# Fitting a nanobody to the loops of endoribonuclease L-PSP

An arginine stands out on one face of endoribonuclease L-PSP from Actinomycetes, its long, charged side chain following a run of mostly small residues. That loop and nearby proline-bearing loops form the site for our nanobody binder. Every effect on binding described here, like every structure, is predicted by computation rather than measured.

Target sequence: MSFITVSTPAAPEPVGAYSQGRRIGPFLQVCGQIATDAATGAVLRADIAEQTRRALKQVEAVLAADGAGWQDVLMVRVHLTHDDDFEAMDAAYRDVLAEPFPARTTVTVGLAPGALIEVDALAVRP

Starting nanobody: QVQLQESGGGLVQPGGSLRLSCAASGFISGLSRMSWVRQAPGEGREWVSDILVGNGRTFYADSVKGRFTIARDNVKNTLYLLMDSLKSDDTAVYYCARGHAYSDHDVDEYDHWGQGTQVTVSS

Predicted structure:
């Protein structure tokens, strides 16, 4: 099995030494996505709900570039800057994804300046 | 500590060209945004152009698109602004500034500023 690099102009261009997505066999890992403003490349100046929706849509764009969707996602990792944002994030998350939901880890950690959320995903497609 | 020093300003006629330079001393992280910001007499500071150090992506204010080009020489640690088709409205002090790659070009988001170089466009 060989690794395949997945990229799309529909998601932010990497600013460092990483790929938007990497696939081997049925496994696709999407990199951490923070909500960005496409016009400036900066973090989207928005509340947690808007940043959650944008970050999830950026993940979705990378999934779609490999022919995958949310129904193929096994695991989502959610990284929050503030633990008080959990409920608003979860509500926005529910607006984007549908049941059955993938497995999820949610943690509170330091993120890039202005970022309230960073999301990655592991998808499996036979 | 990072220090920024601009040079290359001067007096030019309308339609002329200039190249501004900004020499950086000290380390410029790949997670940096390097910018040109100008201030005309009696005005606030106006963002002109950015370059993201890590991937080379560039951004321009609408007032300068197609006339100005930002570039960076990573080896020389020097930021450039190539200005063509200069107009009287381009008269200003031009500053070099550094911020984080994910911060926008709000003047409050820059953590380092140069001293500025004067550009004067007059007939």
């Amino acid at each position: 099995m060989s690794f395949i690099t997945v990229s799309t102009p529909a998601a932010p261009e990497p600013v460092g030494a990483y790929s938007q997505g990497r696939r081997i066999g049925p496994f696709l890992q999407v990199c951490g996505q923070i909500a960005t403003d496409a016009a400036t490349g900066a973090v989207l100046r928005a509340d947690i709900a808007e940043q959650t929706r944008r970050a999830l849509k950026q993940v979705e764009a990378v999934l779609a570039a490999d022919g995958a969707g949310w129904q193929d996602v096994l695991m989502v990792r959610v990284h929050l800057t503030h633990d008080d944002d959990f409920e608003a994030m979860d509500a926005a998350y529910r607006d984007v994804l549908a049941e059955p939901f993938p497995a999820r880890t949610t943690v509170t950690v330091g993120l890039a300046p202005g970022a309230l959320i960073e999301v990655d995903a592991l998808a499996v497609r036979p | 500590q990072v220090q920024l020093q601009e040079s290359g300003g001067g007096l030019v006629q309308p339609g002329g060209s200039l190249r501004l330079s900004c020499a950086a001393s000290g380390f410029i992280s790949g997670l940096s945004r390097m910018s040109w910001v100008r201030q005309a007499p009696g005005e606030g500071r106006e963002w002109v152009s950015d370059i993201l150090v890590g991937n080379g992506r560039t951004f321009y204010a609408d007032s300068v698109k197609g006339r100005f080009t930002i570039a960076r020489d990573n080896v020389k640690n020097t930021l450039y602004l190539l200005m063509d088709s200069l107009k009287s409205d381009d008269t200003a002090v031009y500053y070099c500034a550094r911020g984080h790659a994910y911060s926008d070009h709000d003047v409050d988001e820059y953590d380092h500023w140069g001293q500025g170089t004067q550009v004067t466009v007059s007939s």

Numbering runs sequentially along each chain, not by an antibody scheme. Residues belong to the nanobody unless marked as the target's. Each trial is compared with the baseline, the best design so far.

## CDR3 and its neighbouring loops

Q: Tyr102 in CDR3 rests against target Val15, Ile34, Val43 and Ala112, and its backbone hydrogen-bonds to that of target Val43. Ser103 grazes target Ala42 and Pro113. What follows from swapping Tyr102 to Phe and Ser103 to Lys?

A: Computed binding holds about level, and the baseline stays. Both positions keep their contacts, while Asn55 picks up target Glu13 and Asp104 picks up target Thr40. The tyrosine hydroxyl appears dispensable.

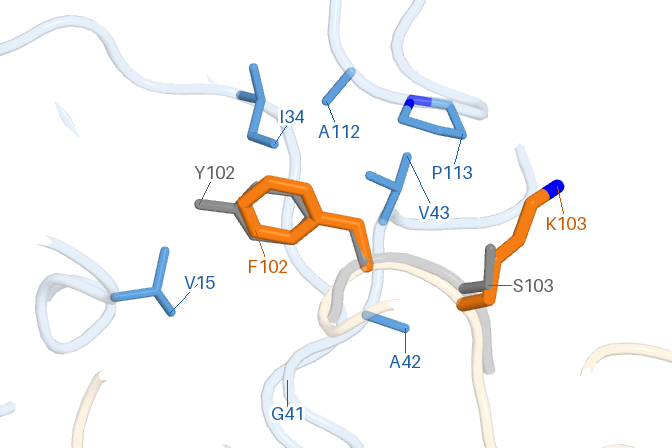
Tyr102 to Phe and Ser103 to Lys, with old side chains gray, new ones orange, and target residues including Val15, Ile34, Val43 and Pro113 blue. Here and below, any dashes link polar atoms that lie close in one sampled model; a bond that most other predictions lack is treated as absent in the text.

Q: Arg33 in CDR1 hydrogen-bonds to the backbone of target Thr40, and Glu109 in CDR3 just reaches target Arg45. How do Arg33 to Leu and Glu109 to Tyr fare?

A: They bring a large predicted loss and are dropped. The nanobody can no longer be placed reliably on the target. Leucine's side chain cannot donate a hydrogen bond, and tyrosine removes a negative charge near target Arg45, so either could be responsible.

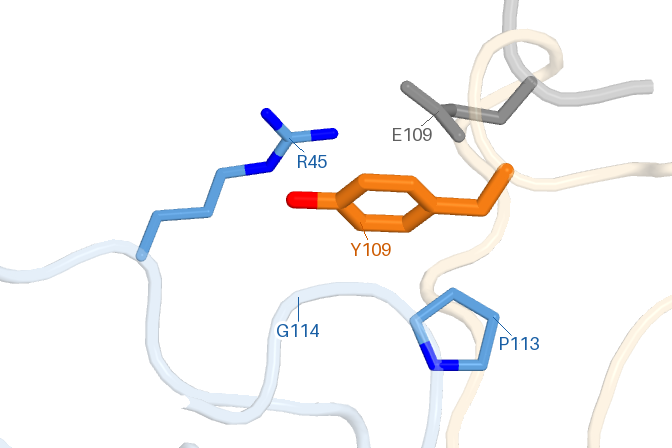
Glu109 to Tyr beside target Arg45, Pro113 and Gly114.

Q: Like Arg33 at target Thr40, Asn55 in CDR2 hydrogen-bonds to backbone, at target Pro14. What about Arg33 to Gln with Asn55 to His?

A: Computed binding falls sharply, leaving the baseline unchanged. No dependable bound arrangement emerges. Both replacements are polar, but their reach and shape may not suit these backbone bonds.

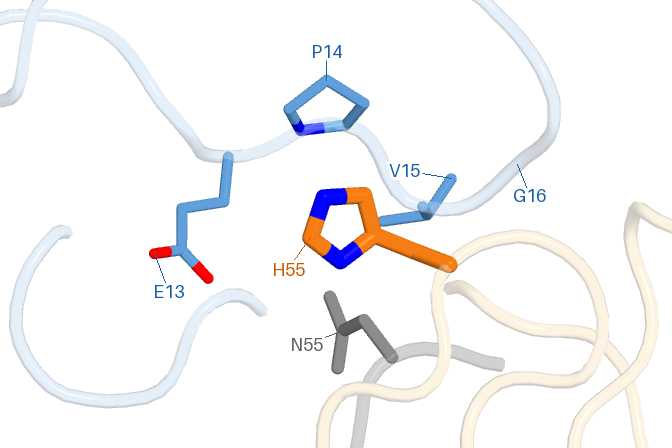
Asn55 to His beside target Glu13, Pro14 and Val15.

Q: The ring of Tyr102 lies among target Val15, Ile34, Val43 and Ala112. What does Tyr102 to Arg do?

A: The predicted loss is large, and tyrosine stays. The modelled complex becomes uncertain, plausibly because a charged, flexible side chain is a poor match for this nonpolar patch.

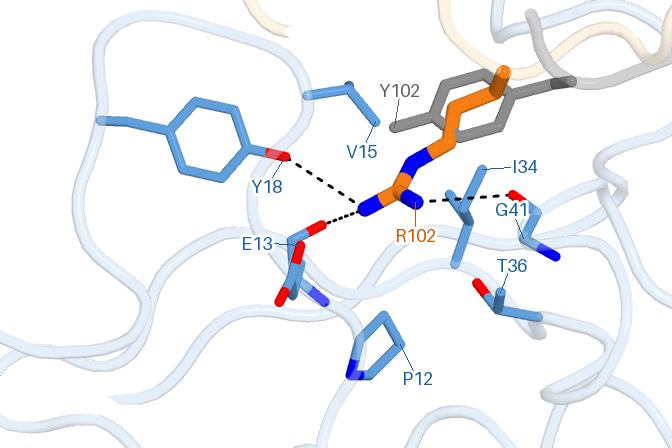
Tyr102 to Arg, with target residues including Val15, Tyr18 and Ile34.

Q: Ser103 skims target Ala42 and Pro113, while Asp104 forms a salt bridge with target Arg45. What happens with Ser103 to Leu and Asp104 to Ala?

A: Computed binding goes up, and both swaps enter the baseline. Leu103 settles against target Pro113, Ala104 trades the salt bridge for contact with target Thr40, and Asn55 meets target Glu13. Nonpolar packing may be worth more here than that charge pair, though this trial cannot divide the credit.

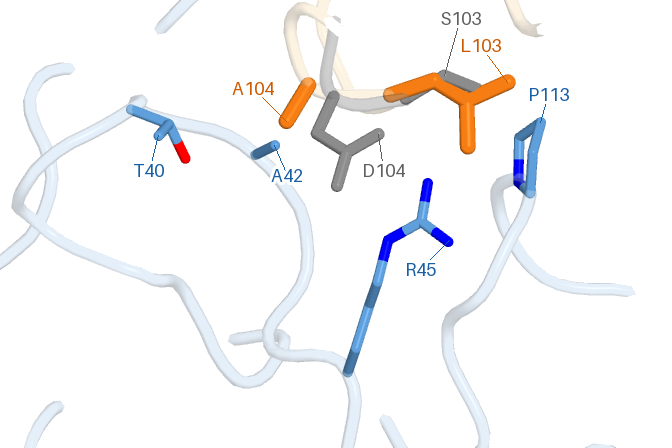
Ser103 to Leu and Asp104 to Ala, with target Thr40, Ala42, Arg45 and Pro113.

Q: Ala101 has only glancing contact with target Gly41 and Ala42. How does Ala101 to Thr turn out?

A: It is a predicted gain, so Thr101 is carried forward. It brushes the same residues and target Val15, while Tyr102 loses its packing against that valine. These contacts do not explain the improvement.

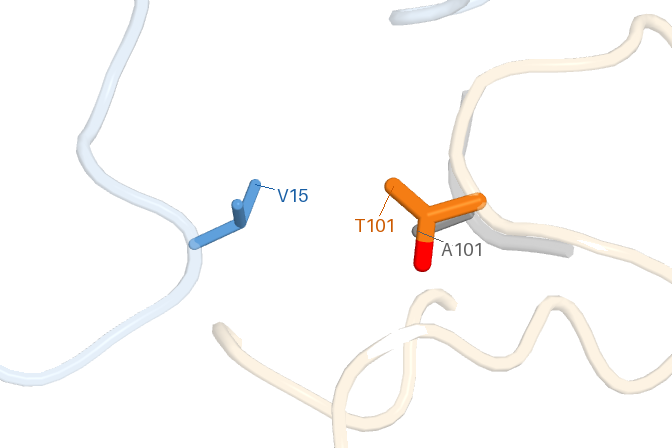
Ala101 to Thr beside target Val15.

## CDR2 at target Pro14

Q: Asn55 now lies against target Glu13 and Val15 while hydrogen-bonding to the backbone of target Pro14. What is the effect of Asn55 to Tyr?

A: Computed binding drops steeply, and the swap is discarded. There is no trustworthy placement to inspect, but a bulky ring probably cannot reproduce the small amide's close approach to the backbone.

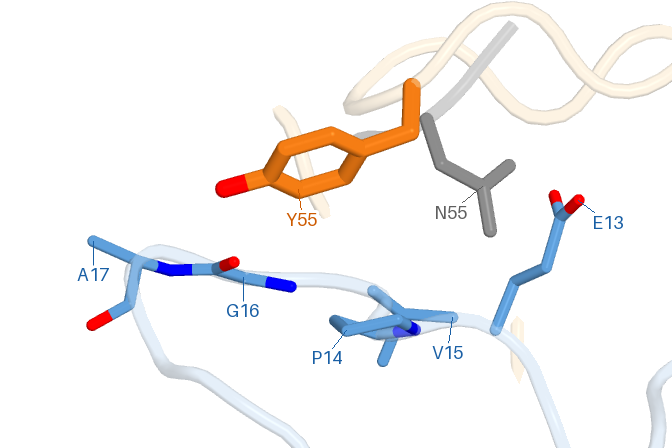
Asn55 to Tyr along the target loop from Glu13 to Ala17.

Q: Starting from those same contacts with target Glu13, Pro14 and Val15, what does Asn55 to His do alone?

A: It gives a predicted loss, so asparagine remains. Histidine still meets target Glu13 and Val15, and Leu31 gains contact with that valine, but the bond to target Pro14 disappears. The likely lesson is that packing does not replace this hydrogen bond.

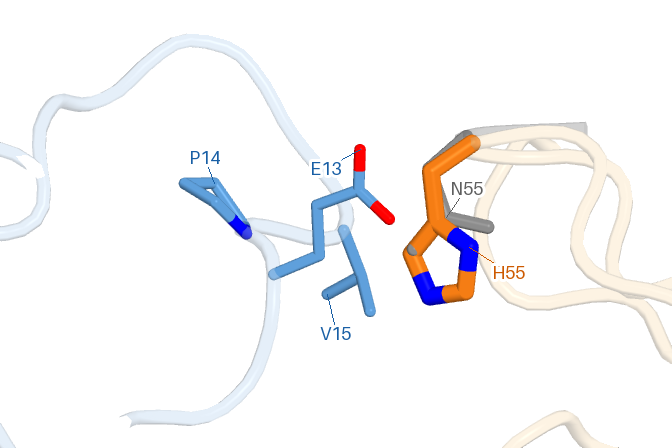
Asn55 to His, with target Glu13, Pro14 and Val15.

## Around target Pro113, Arg45 and Val15

Q: Leu103 leans on target Pro113. What comes of Leu103 to Gly?

A: Computed binding goes down, and the baseline keeps leucine. Glycine merely grazes target Ala42, and Asn55 loses target Glu13, although Thr101 and Tyr102 gain packing against target Val15. Leucine's cover over the proline ring seems useful, and glycine may also loosen CDR3.

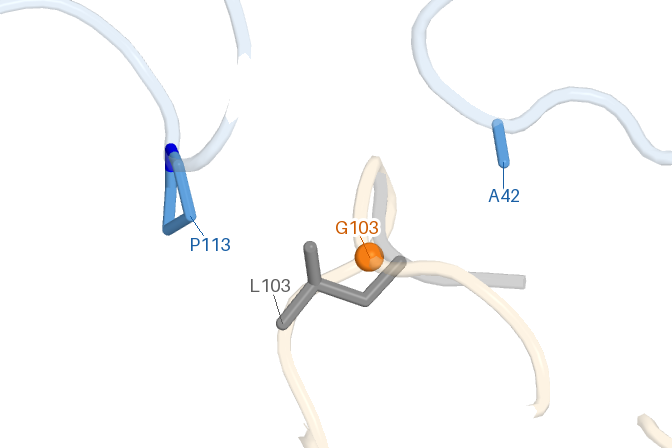
Leu103 to Gly beside target Ala42 and Pro113.

Q: Gly30 in CDR1 scarcely meets target Val15, and Asp106 in CDR3 scarcely meets target Arg45. What about Gly30 to Val with Asp106 to Tyr?

A: Predicted binding is essentially unchanged, and neither swap is kept. Val30 remains at the fringe, while Tyr106 lies against target Arg45 and hydrogen-bonds to it. The new contacts may only offset the lost charge attraction.

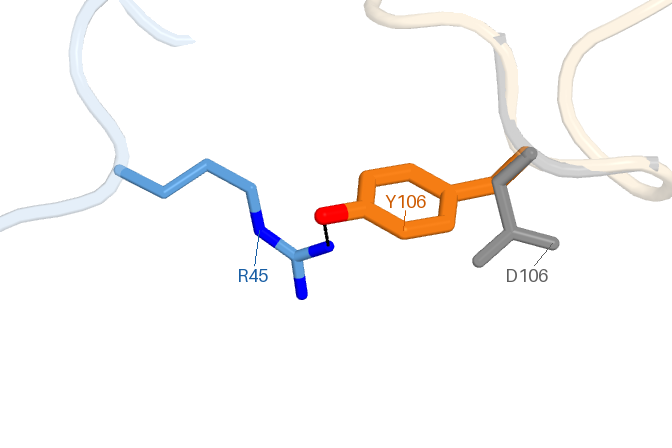
Asp106 to Tyr beside target Arg45.

Q: Arg33 bonds to the backbone of target Thr40, and Asp106 sits at the edge of target Arg45. Where do Arg33 to Ser and Asp106 to Asn lead?

A: They lead to a large predicted loss and are set aside. The bound position is again unresolved. Every trial replacing Arg33 shares this result, suggesting that its long reach to the backbone matters, although none changes it alone.

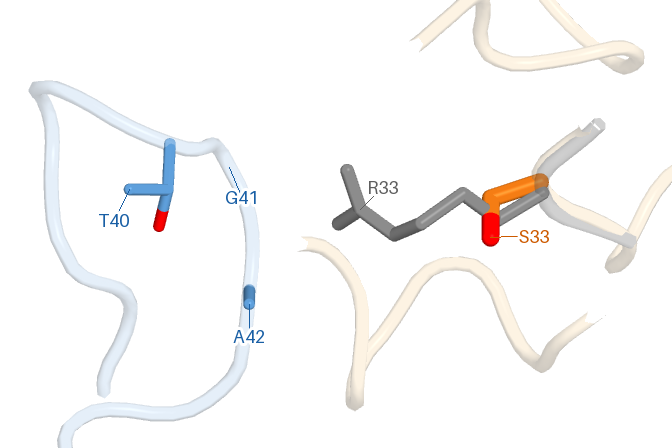
Arg33 to Ser beside target Thr40, Gly41 and Ala42.

Q: His100 in CDR3 rests on target Pro113. How does the design respond to His100 to Phe?

A: Computed binding declines, so histidine stays. Phenylalanine makes no consistent contact with the target. Histidine's smaller, polar ring may be easier to hold beside the proline.

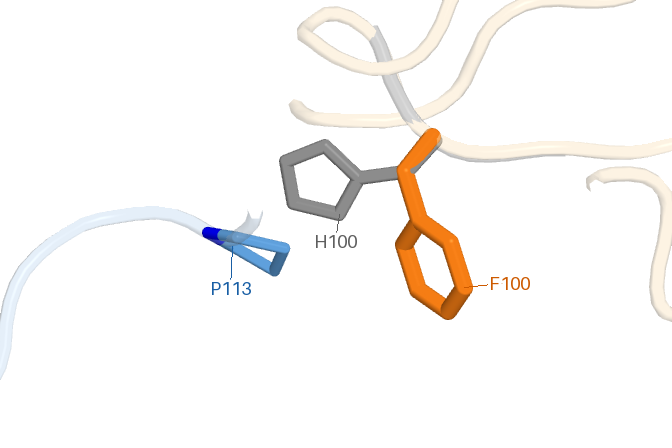
His100 to Phe beside target Pro113.

Q: Gly54 in CDR2 lightly brushes target Val15. What does Gly54 to Ala bring?

A: The result is a predicted loss, and glycine is retained. Ala54, Thr101 and Tyr102 all gain packing against target Val15, and Phe59 against target Gly41, so the contacts do not account for it. Perhaps the loop needs a backbone shape that glycine adopts more easily.

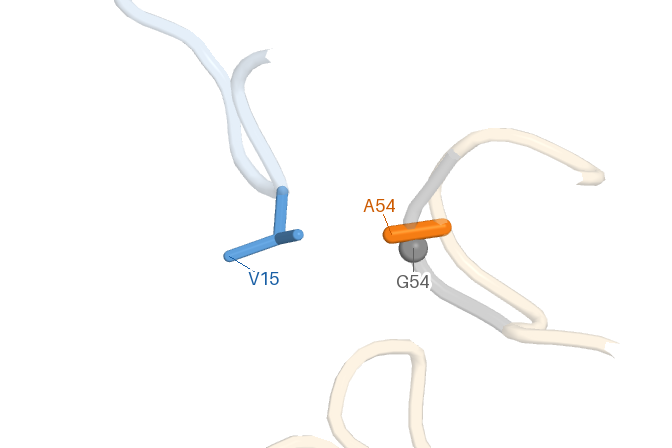
Gly54 to Ala beside target Val15.

## The target loop from Asp37 to Arg45

Q: Phe59 in CDR2 covers target Ala39 and Thr40, and Ala104 also touches that threonine. What happens with Phe59 to Ile and Ala104 to Tyr?

A: Computed binding rises, and both swaps join the baseline. Ile59 retains only target Thr40. Tyr104 spreads across target Asp37, Thr40, Ala42 and Arg45 and hydrogen-bonds to the aspartate, while Arg57 adds a bond to the backbone of target Ala39. A broad ring with a polar tip plausibly suits this mix of small and charged residues, but neither swap is tested alone.

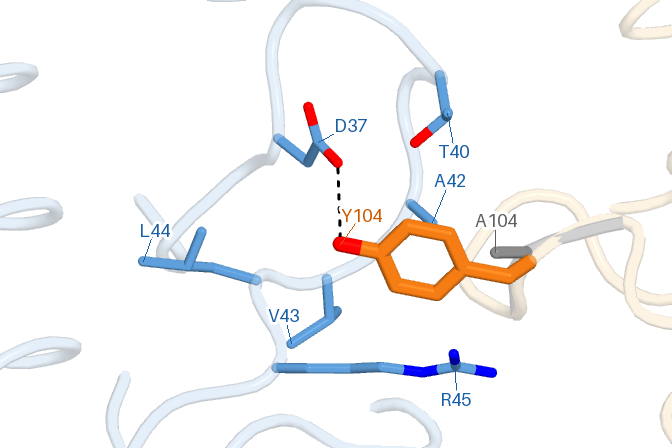
Ala104 to Tyr, with target residues including Asp37, Thr40, Ala42 and Arg45.

Q: Tyr102 sits against target Ile34, Val43 and Ala112, with a backbone bond to the valine. Tyr104 spans target Asp37, Thr40, Ala42 and Arg45, bonding to the aspartate. How do Tyr102 to Leu and Tyr104 to Trp fare?

A: Computed binding goes down a long way, and both tyrosines stay. Leu102 keeps only the backbone bond. Trp104 preserves the packing but bonds to the backbone of target Val43 instead of target Asp37. His100 loses target Pro113, while Thr101 gains target Val15. Lost ring packing at position 102 is a likely cause, though tryptophan may contribute.

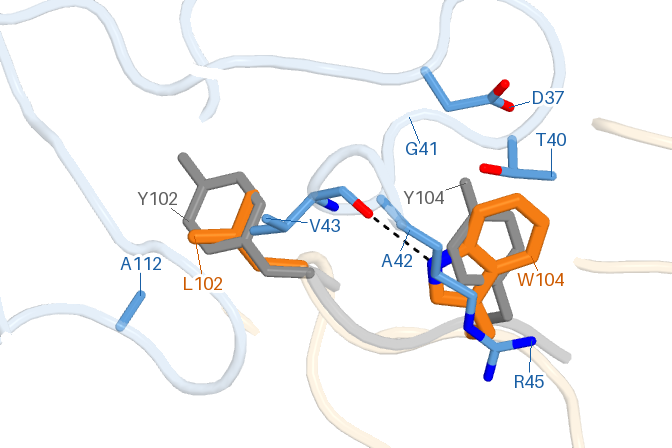
Tyr102 to Leu and Tyr104 to Trp, with target residues including Asp37, Val43, Arg45 and Ala112.

## The whole interface

The best design carries Phe59 to Ile, Ala101 to Thr, Ser103 to Leu and Asp104 to Tyr (by way of alanine), together a large predicted gain over the start.

Final nanobody: QVQLQESGGGLVQPGGSLRLSCAASGFISGLSRMSWVRQAPGEGREWVSDILVGNGRTIYADSVKGRFTIARDNVKNTLYLLMDSLKSDDTAVYYCARGHTYLYHDVDEYDHWGQGTQVTVSS

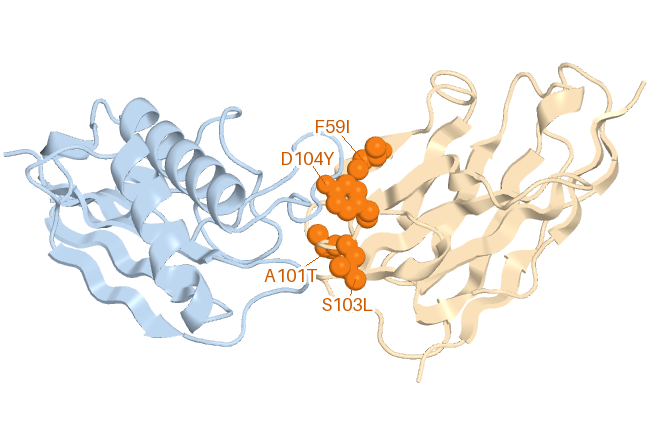
The final complex, with the target pale blue, the nanobody pale orange, and side chains that differ from the start as orange spheres.

The predictions favor a CDR3 that covers the target's nonpolar surfaces. That means an aromatic ring at 102, Tyr or Phe, against target Ile34, Val43 and Ala112, with His100 and Leu103 on target Pro113. Thr101 is preferred for unclear reasons. Tyr104, tested alongside Ile59, adds broad packing and a hydrogen bond to target Asp37, while Asp106 and Glu109 form salt bridges with target Arg45 in the final model.

They also favor hydrogen-bond donors that reach the target's backbone: Arg33 for target Thr40, Asn55 for target Pro14, and Arg57 for target Ala38 and Ala39. They argue against replacing Arg33 or Gly54, and against rings at 55, phenylalanine at 100, glycine at 103, and arginine or probably leucine at 102. Extra contacts alone do not ensure a predicted gain.